Mutating a minibinder against a UspA domain protein

The target is a UspA domain protein from Chlorobiaceae.

Target sequence: MPNFRNILYISSGNDEHQSPGFRKAVELAREQSSLLSVLLIHPDIPKEHESLKKKFRNYLNHDIESSMSAVMKDMGIEENSIHTSILVLEANQIPPAITIIRHVLKKDHDLVVKDAEPVEGGRGFKGMDMTLLRKCPCPVLLSRNAPDTAATSRYTVAIDPESREKREKDLSLSLLRLADSLAGNKGAEIDIVSCWEYELEKIMQYKAWISISQKEIDNSVEEYRKTHLSELEKLILEAAISTRYHIHHMKGRPEDIIPEFTVQRETKLLLMGTVARTGIPGFLIGNTAENILEKTACSLLALKPDGYISPVRPE

Starting binder sequence: MTIKLKFDGVLTASQWDFILSVLESLLDEWIKNGGKSKELREQIKSVVTQYFEYAEENLKEKKKEKKK

Computed backbone of the complex, before any changes:
């Protein structure tokens, strides 16, 4: 059962009280009775300005406290109903994403929430966000502002039903169950997107060198399609989704289909796995996942399979 | 109207000193006023935002120099 108990929100230090990531973190903490920690990492202050350090830390703590109180008041949440903590750290010449991941490992956070860094053109993720997506061992929620124009909120979950190992299947089930939990709490609907391609189709179309009829090719493609859909339906049945959902079984490359689908459907949140194949020590973000992420304009919740070991070590 | 710094590229030590001195002056006024001035809060937020942006840009330029 997807349940976040120990949420870490990453503050930019200049968040307005209307930050979508901050509001989402508070909302989840209330709904799930989670601990909510806020971490702010600021640039190193030279020793020539040592007198500034205490003043700046006090200001940043005060600003975060004020922002949290404002968000809770606006949402009608009693301040004492959520266990919160604030930690302000100096960068100390360490890349912030590394400090964040070390903190996750040390404190056993099970969700990182952060507002996505603005990118030119509004698509993709960069810098600290990409490092978190690649290396953070817990789920990462990167929030963006979204137009509130759709009558029904939609959460898109990207599923690859072709599991080679239990961990791949378990990731697919986790994605589906998490989407169900989050969408159900909001009266939203789920769009389950699964993209398929028959890799041998391109080779079979090379009729100058391969003796095969177009009918044989079409039959093979249809057989593959049916099998892929059947495996997707088995996963959905096993996940036991209670929220209204729609299956979108689409021929093509995920990186071409999924980003445009999320724009067309006005997706509020895209849920996906960010690790390619299991069975390789030190899991890597897959080429397909990176290509999808480079084109994604909506908020993102990224998961890794069980057994993922971050290359970032705790101190 | 908030303070807007007019710097380009990688900042010199003197430019860094200026940003941090402006920030400290604003924080000194913040302390004197017990944190109650909305105008001071807006000025501090603006300077903090610009400070973070310049610090990020400086890191990107250092990475480019290492790759060259």
């Amino acid at each position: 059962m997807p349940n976040f108990r120990n949420i870490l929100y990453i503050s930019s230090g200049n968040d307005e009280h209307q930050s979508p990531g901050f509001r989402k973190a508070v909302e989840l903490a209330r709904e799930q009775s989670s601990l909510l920690s806020v971490l702010l990492i600021h640039p190193d202050i030279p020793k020539e300005h040592e007198s500034l350090k205490k003043k700046f830390r006090n200001y940043l703590n005060h600003d975060i406290e004020s922002s949290m109180s404002a968000v809770m008041k606006d949402m009608g949440i009693e301040e004492n109903s959520i266990h919160t903590s604030i930690l302000v750290l100096e960068a100390n010449q360490i890349p912030p994403a590394i400090t964040i991941i070390r903190h996750v490992l040390k404190k056993d956070h099970d969700l990182v929430v952060k507002d996505a860094e603005p990118v030119e053109g509004g698509r993709g993720f960069k810098g600290m966000d990409m490092t978190l997506l690649r290396k953070c061992p817990c789920p990462v929620l990167l929030s963006r502002n979204a137009p509130d124009t759709a009558a029904t909120s939609r959460y898109t979950v990207a599923i690859d039903p072709e599991s080679r190992e239990k961990r791949e299947k378990d990731l697919s089930l986790s994605l589906l169950r998490l989407a169900d939990s989050l969408a159900g709490n909001k009266g939203a609907e789920i769009d389950i997107v699964s993209c398929w391609e028959y890799e041998l189709e391109k080779i079979m179309q090379y009729k100058a060198w391969i003796s095969i009829s177009q009918k044989e090719i079409d039959n093979s493609v249809e057989e593959y399609r049916k099998t892929h859909l059947s495996e997707l339906e088995k996963l959905i049945l096993e996940a036991a989704i209670s929220t209204r959902y729609h299956i979108h079984h689409m021929k093509g490359r995920p990186e071409d289909i999924i980003p445009e689908f999320t724009v067309q459907r006005e997706t509020k949140l895209l849920l996906m796995g960010t690790v390619a194949r299991t069975g390789i020590p030190g899991f890597l973000i897959g080429n397909t996942a990176e290509n999808i992420l480079e084109k994604t304009a909506c908020s993102l919740l990224a998961l890794k399979p069980d057994g993922y070991i971050s290359p970032v070590r705790p101190e | 109207m908030t303070i807007k710094l007019k710097f380009d590229g990688v900042l010199t030590a003197s430019q860094w000193d200026f940003i941090l001195s402006v920030l400290e002056s604003l924080l000194d006024e913040w302390i004197k006023n017990g944190g109650k001035s909305k105008e001071l809060r807006e000025q501090i937020k603006s300077v903090v935002t610009q400070y973070f942006e310049y610090a990020e840009e400086n890191l990107k330029e250092k990475k480019k120099e290492k790759k060259k």

All structures and binding changes described here are computed predictions, not laboratory measurements.

The first trial changes the binder's isoleucine 31 to arginine, isoleucine 44 to methionine, lysine 45 to tyrosine and glutamate 56 to histidine. The first three originally meet target Lys55, Tyr59 and Asp63, respectively, while the glutamate sits near the like charge of target Glu117. Would these mutations hurt binding? Yes, they are predicted to hurt badly. No reliable bound arrangement emerges, and no single mutation can be blamed.

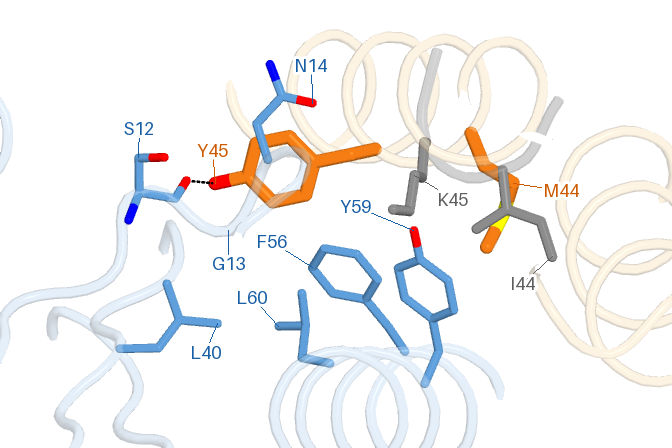
Lysine 45 to tyrosine and isoleucine 44 to methionine, old side chains gray and new orange, with target residues including Phe56, Tyr59 and Leu60 in blue. In every panel, a dashed line is a polar contact in that particular model; some don't hold up in repeat predictions, and the text doesn't count them.

Back on the starting binder, leucine 23 goes to histidine, glutamate 24 to isoleucine, leucine 27 to methionine and alanine 55 to leucine. Between them, the old residues touch target Pro43, Ser51, Leu52, Lys55, Phe56 and Tyr59. Is this variant predicted to be the better binder? No, far worse, with no dependable placement on the target. Putting polar histidine against a hydrophobic patch while removing a salt bridge may contribute.

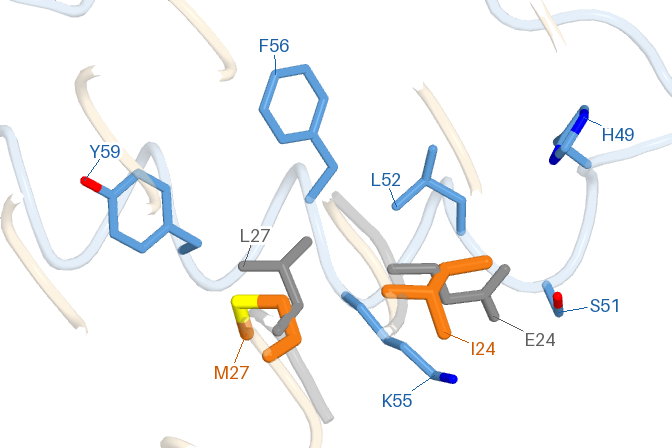
Glutamate 24 to isoleucine and leucine 27 to methionine, overlaid on the earlier pose, with target Ser51, Leu52, Lys55, Phe56 and Tyr59.

Binder Asp28, in the first helix, forms a salt bridge with target Lys55. Does mutating aspartate 28 to methionine make the design bind more or less avidly? Much less avidly, the prediction says. The binder loses its well-defined position, suggesting that this charge pair is an important anchor.

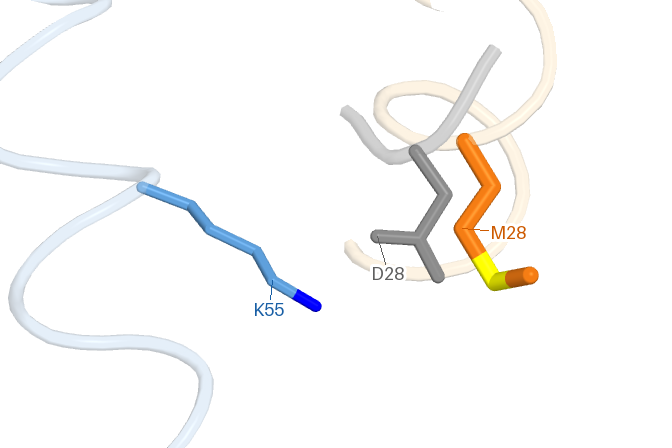
Aspartate 28 to methionine, overlaid on the earlier pose, with target Lys55.

Binder Ala13, in the same helix, has no lasting contact with the target. Does alanine 13 to lysine send predicted binding up, down or nowhere? Up. The lysine forms a salt bridge with Glu48 in a target loop, probably extending the interface, and binder Asp17 now rests against target His49, though also near the like charge of Glu48. This becomes the best design so far.

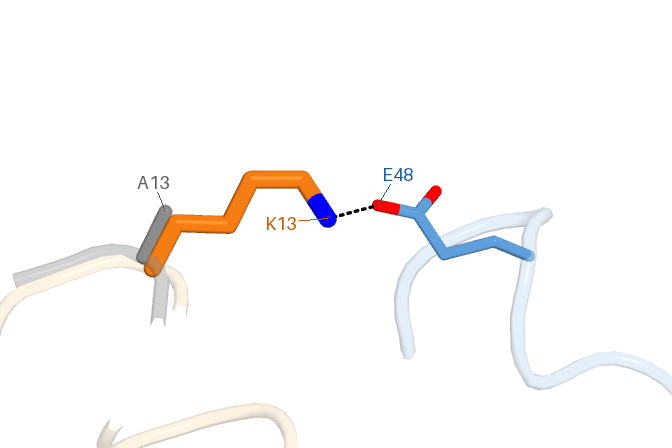
Alanine 13 to lysine, with target Glu48.

In the binder's second helix, Lys45 pairs with target Asp63. Would lysine 45 to isoleucine weaken the hold? Yes, it is expected to. Isoleucine only grazes target Asn14 and Tyr59, apparently a poor exchange for a salt bridge, so the lysine stays.

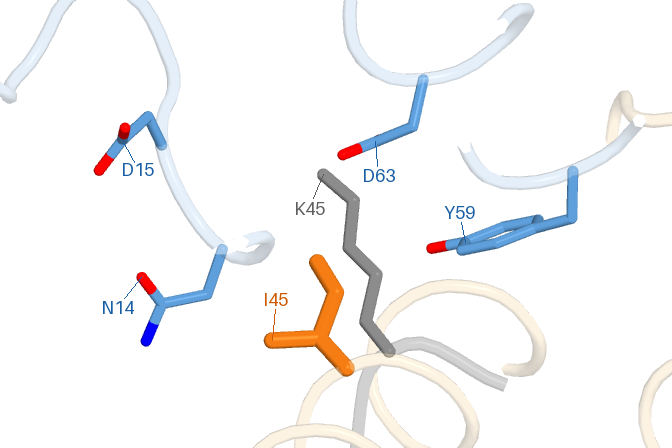
Lysine 45 to isoleucine, with target Asn14, Asp15, Tyr59 and Asp63.

Binder Ile31, in the first helix, leans on target Lys55. Is isoleucine 31 to tryptophan predicted to give a better binder? No, a worse one. The ring lies against target Asn58 instead, and packing is lost elsewhere, at target His49 and Asn14. Its bulk may nudge the binder out of place.

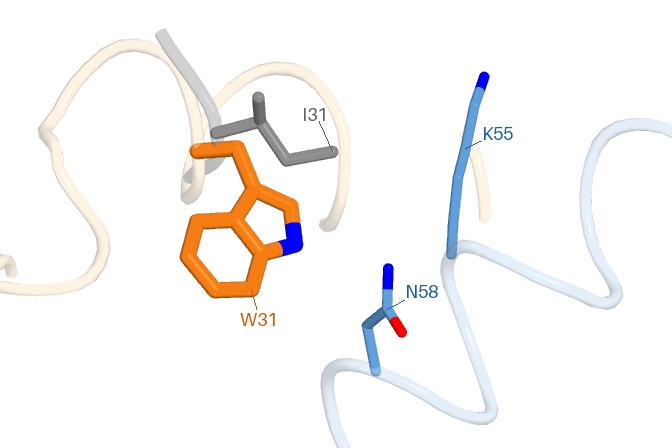
Isoleucine 31 to tryptophan, with target Lys55 and Asn58.

Binder Leu20 nestles among target Pro46, His49 and Leu52, where a loop meets a helix. With leucine 20 to threonine, is binding tighter or looser than in the best design so far? Far looser, as modelled, and no trustworthy complex forms. Threonine is probably too short and polar to fill this largely hydrophobic spot.

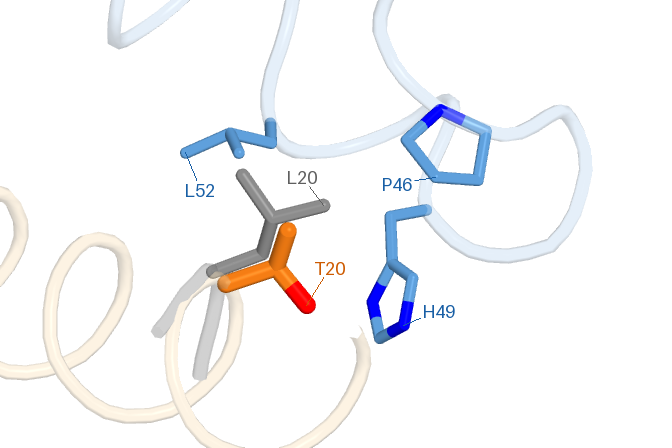
Leucine 20 to threonine, with target Pro46, His49 and Leu52.

One turn away, binder Asp17 touches and hydrogen-bonds to target His49, but lies near negatively charged target Glu48. Up, down or flat: what does aspartate 17 to leucine do to predicted binding? Down, sharply. Leucine contacts Glu48, a backbone hydrogen bond links it to His49, and binder Glu24 stops packing against target Ser51. The aspartate's fit with His49 seems to outweigh any charge repulsion.

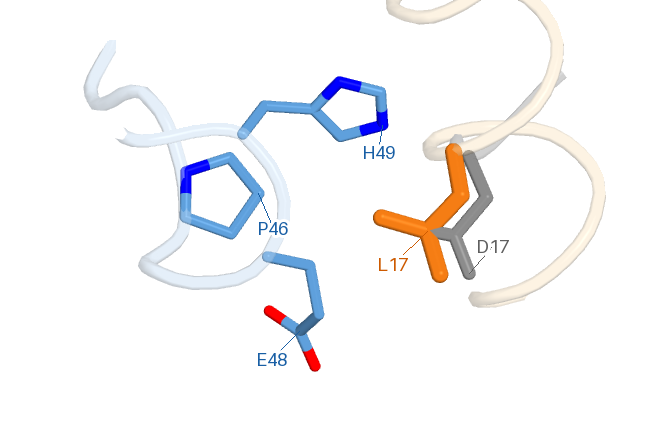
Aspartate 17 to leucine, with target Pro46, Glu48 and His49.

Binder Tyr51, in the second helix, sits against target Pro43 and Phe56. Would tyrosine 51 to phenylalanine hurt how the binder sticks? No, it is predicted to help greatly, and the mutation is carried forward. The ring keeps the same partners, so the contacts do not explain the gain. Perhaps these nonpolar surroundings prefer a ring with no hydroxyl to bury.

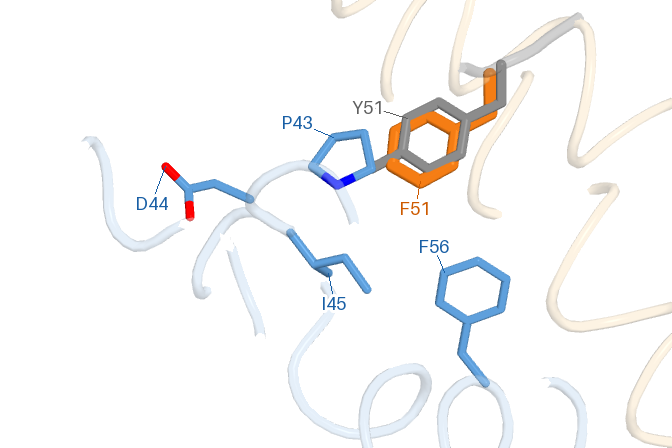
Tyrosine 51 to phenylalanine, with target Pro43, Asp44, Ile45 and Phe56.

Nearby, binder Glu53 has no regular partner on the target. Is the glutamate 53 to lysine variant predicted to bind better? No, about the same, and it is not kept. Lysine finds no partner either, which probably explains why reversing the charge matters so little.

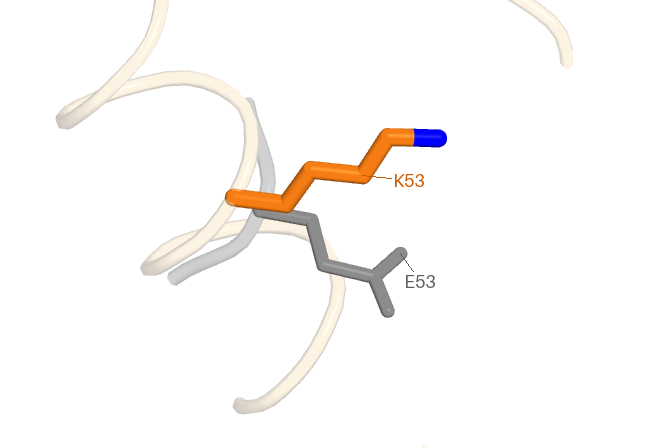
Glutamate 53 to lysine, with no target residue close enough to draw.

The next trial takes binder leucine 23 to lysine, lysine 45 to arginine, phenylalanine 52 to asparagine and alanine 55 to lysine. Lys45 pairs with target Asp63, while the others cover target His42, Pro43, Leu52 and Phe56. Should this variant bind more or less avidly? Far less, by prediction, with no convincing docked position. Charged and polar groups likely suit this mostly hydrophobic surface poorly, though their separate effects are unknown.

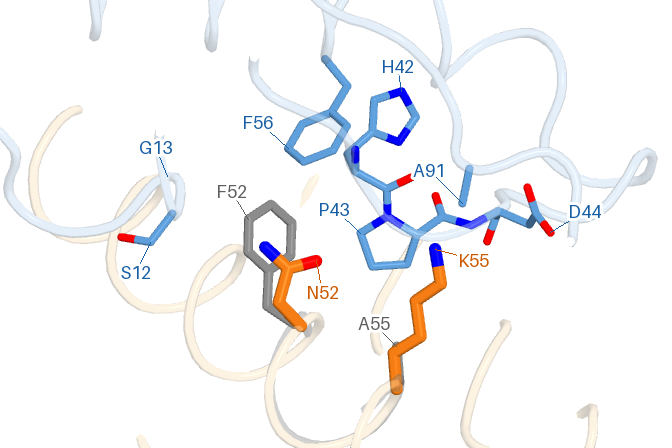
Phenylalanine 52 to asparagine and alanine 55 to lysine, overlaid on the earlier pose, with target residues including His42, Pro43 and Phe56.

Binder Trp30, in the first helix, lies against target Tyr59 and His62. Does tryptophan 30 to methionine move computed affinity up, down or not at all? Down. Methionine keeps Tyr59 but loses His62, suggesting that the broad ring is needed to span both.

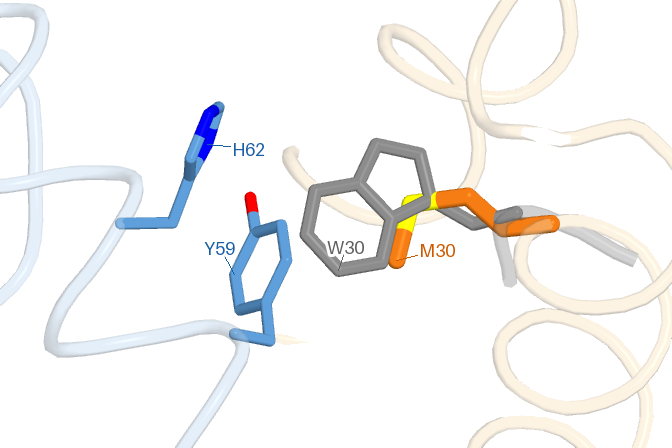
Tryptophan 30 to methionine, with target Tyr59 and His62.

Binder Lys13 still forms its salt bridge with target Glu48. Would lysine 13 to proline harm binding? Yes, that is the prediction. The bridge disappears, as does the packing of binder Asp17 against target His49. Like the original alanine, proline offers no positive charge, and it may also disturb the helix.

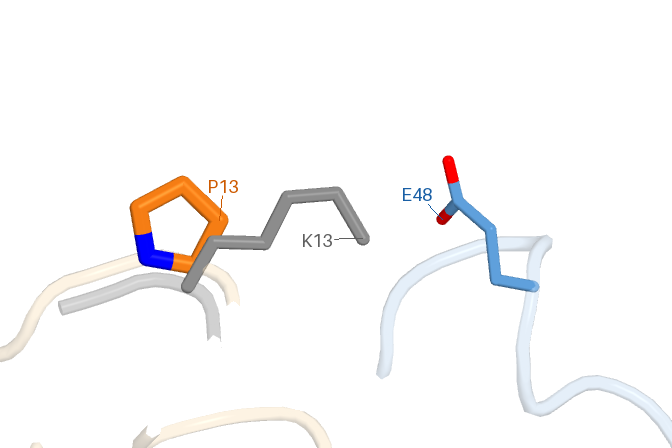
Lysine 13 to proline, with target Glu48.

Another trial changes binder leucine 20 to phenylalanine, valine 22 to threonine, leucine 27 to isoleucine and threonine 49 to valine. Leu20 touches target Pro46, His49 and Leu52, and Leu27 touches target Lys55, Phe56 and Tyr59. Thr49 only brushes target Asn14, and Val22 has no stable partner. Is this the better binder? Yes, predicted better, and all four mutations are kept.

Phe20 additionally reaches target Ile45, Val49 settles against Asn14, Ile27 keeps the leucine's partners, and Thr22 stays uninvolved. Binder Arg41 gains contacts with target Tyr59 and Asp63, while binder Ile31 leaves target Lys55. Fuller hydrophobic packing is a plausible cause, but no one mutation can take the credit.

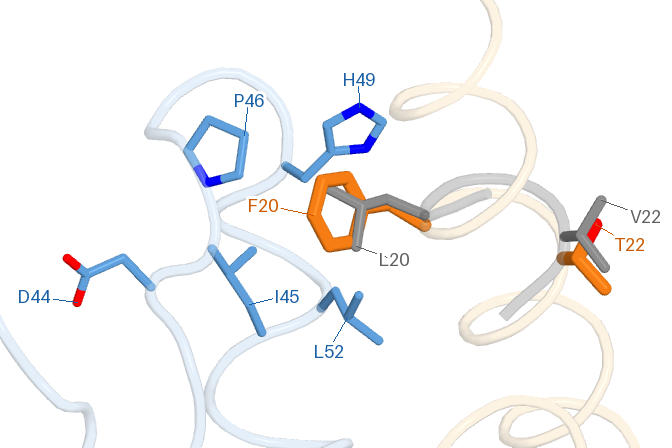
Leucine 20 to phenylalanine and valine 22 to threonine, with target Asp44, Ile45, Pro46, His49 and Leu52.

Binder Leu5 lies in a loop, without consistent target contact. Is predicted binding up, down or flat after leucine 5 to phenylalanine? Flat, so the leucine stays. The ring does not engage the target either. Binder Arg41 loses its newly gained contacts, which suggests they contribute little.

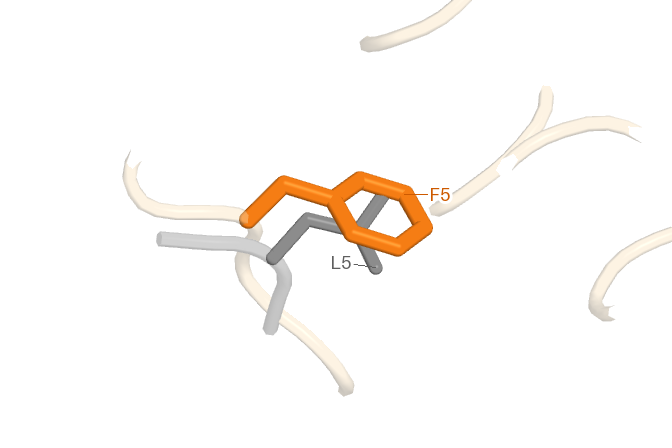
Leucine 5 to phenylalanine, with no target residue close enough to draw.

The best design overall carries alanine 13 to lysine, leucine 20 to phenylalanine, valine 22 to threonine, leucine 27 to isoleucine, threonine 49 to valine and tyrosine 51 to phenylalanine. It is predicted to bind far better than the start, with a confidently modelled interface.

Final binder sequence: MTIKLKFDGVLTKSQWDFIFSTLESLIDEWIKNGGKSKELREQIKSVVVQFFEYAEENLKEKKKEKKK

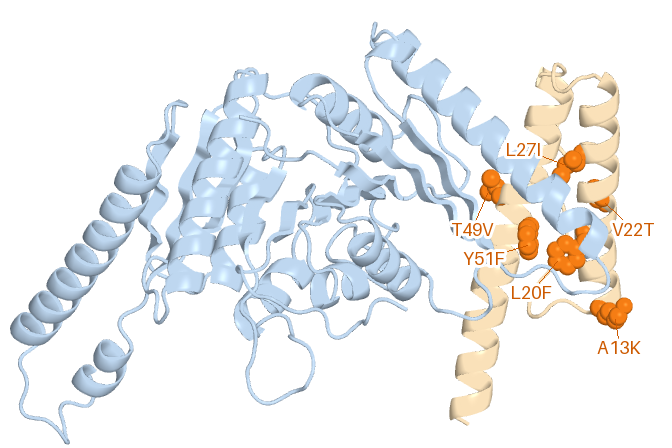
The final complex, target pale blue and binder pale orange, with side chains that differ from the start as orange spheres.

Against this target, the predictions favor two helices presenting a hydrophobic face. Binder position 20 suits a large nonpolar side chain beside target Pro46 and Leu52. Aliphatic residues at binder positions 23, 27, 44 and 48 cover target Leu52, Phe56 and Tyr59. Phenylalanines at 51 and 52 meet target Pro43 and Phe56, and tryptophan at 30 spans target Tyr59 and His62.

Around that face, the predictions favor matching polar groups: binder Asp17 for target His49, binder Glu24 and Asp28 for target Lys55, and binder Arg41 and Lys45 for target Asp63. Lysine is also preferred at binder position 13, although its bridge to target Glu48 is not a steady feature of the final complex. They argue against trading the binder's Asp17, Asp28 or Lys45 for hydrophobic residues, putting tryptophan at 31 or proline at 13, and bringing polar groups into the hydrophobic face, even just a hydroxyl at 51.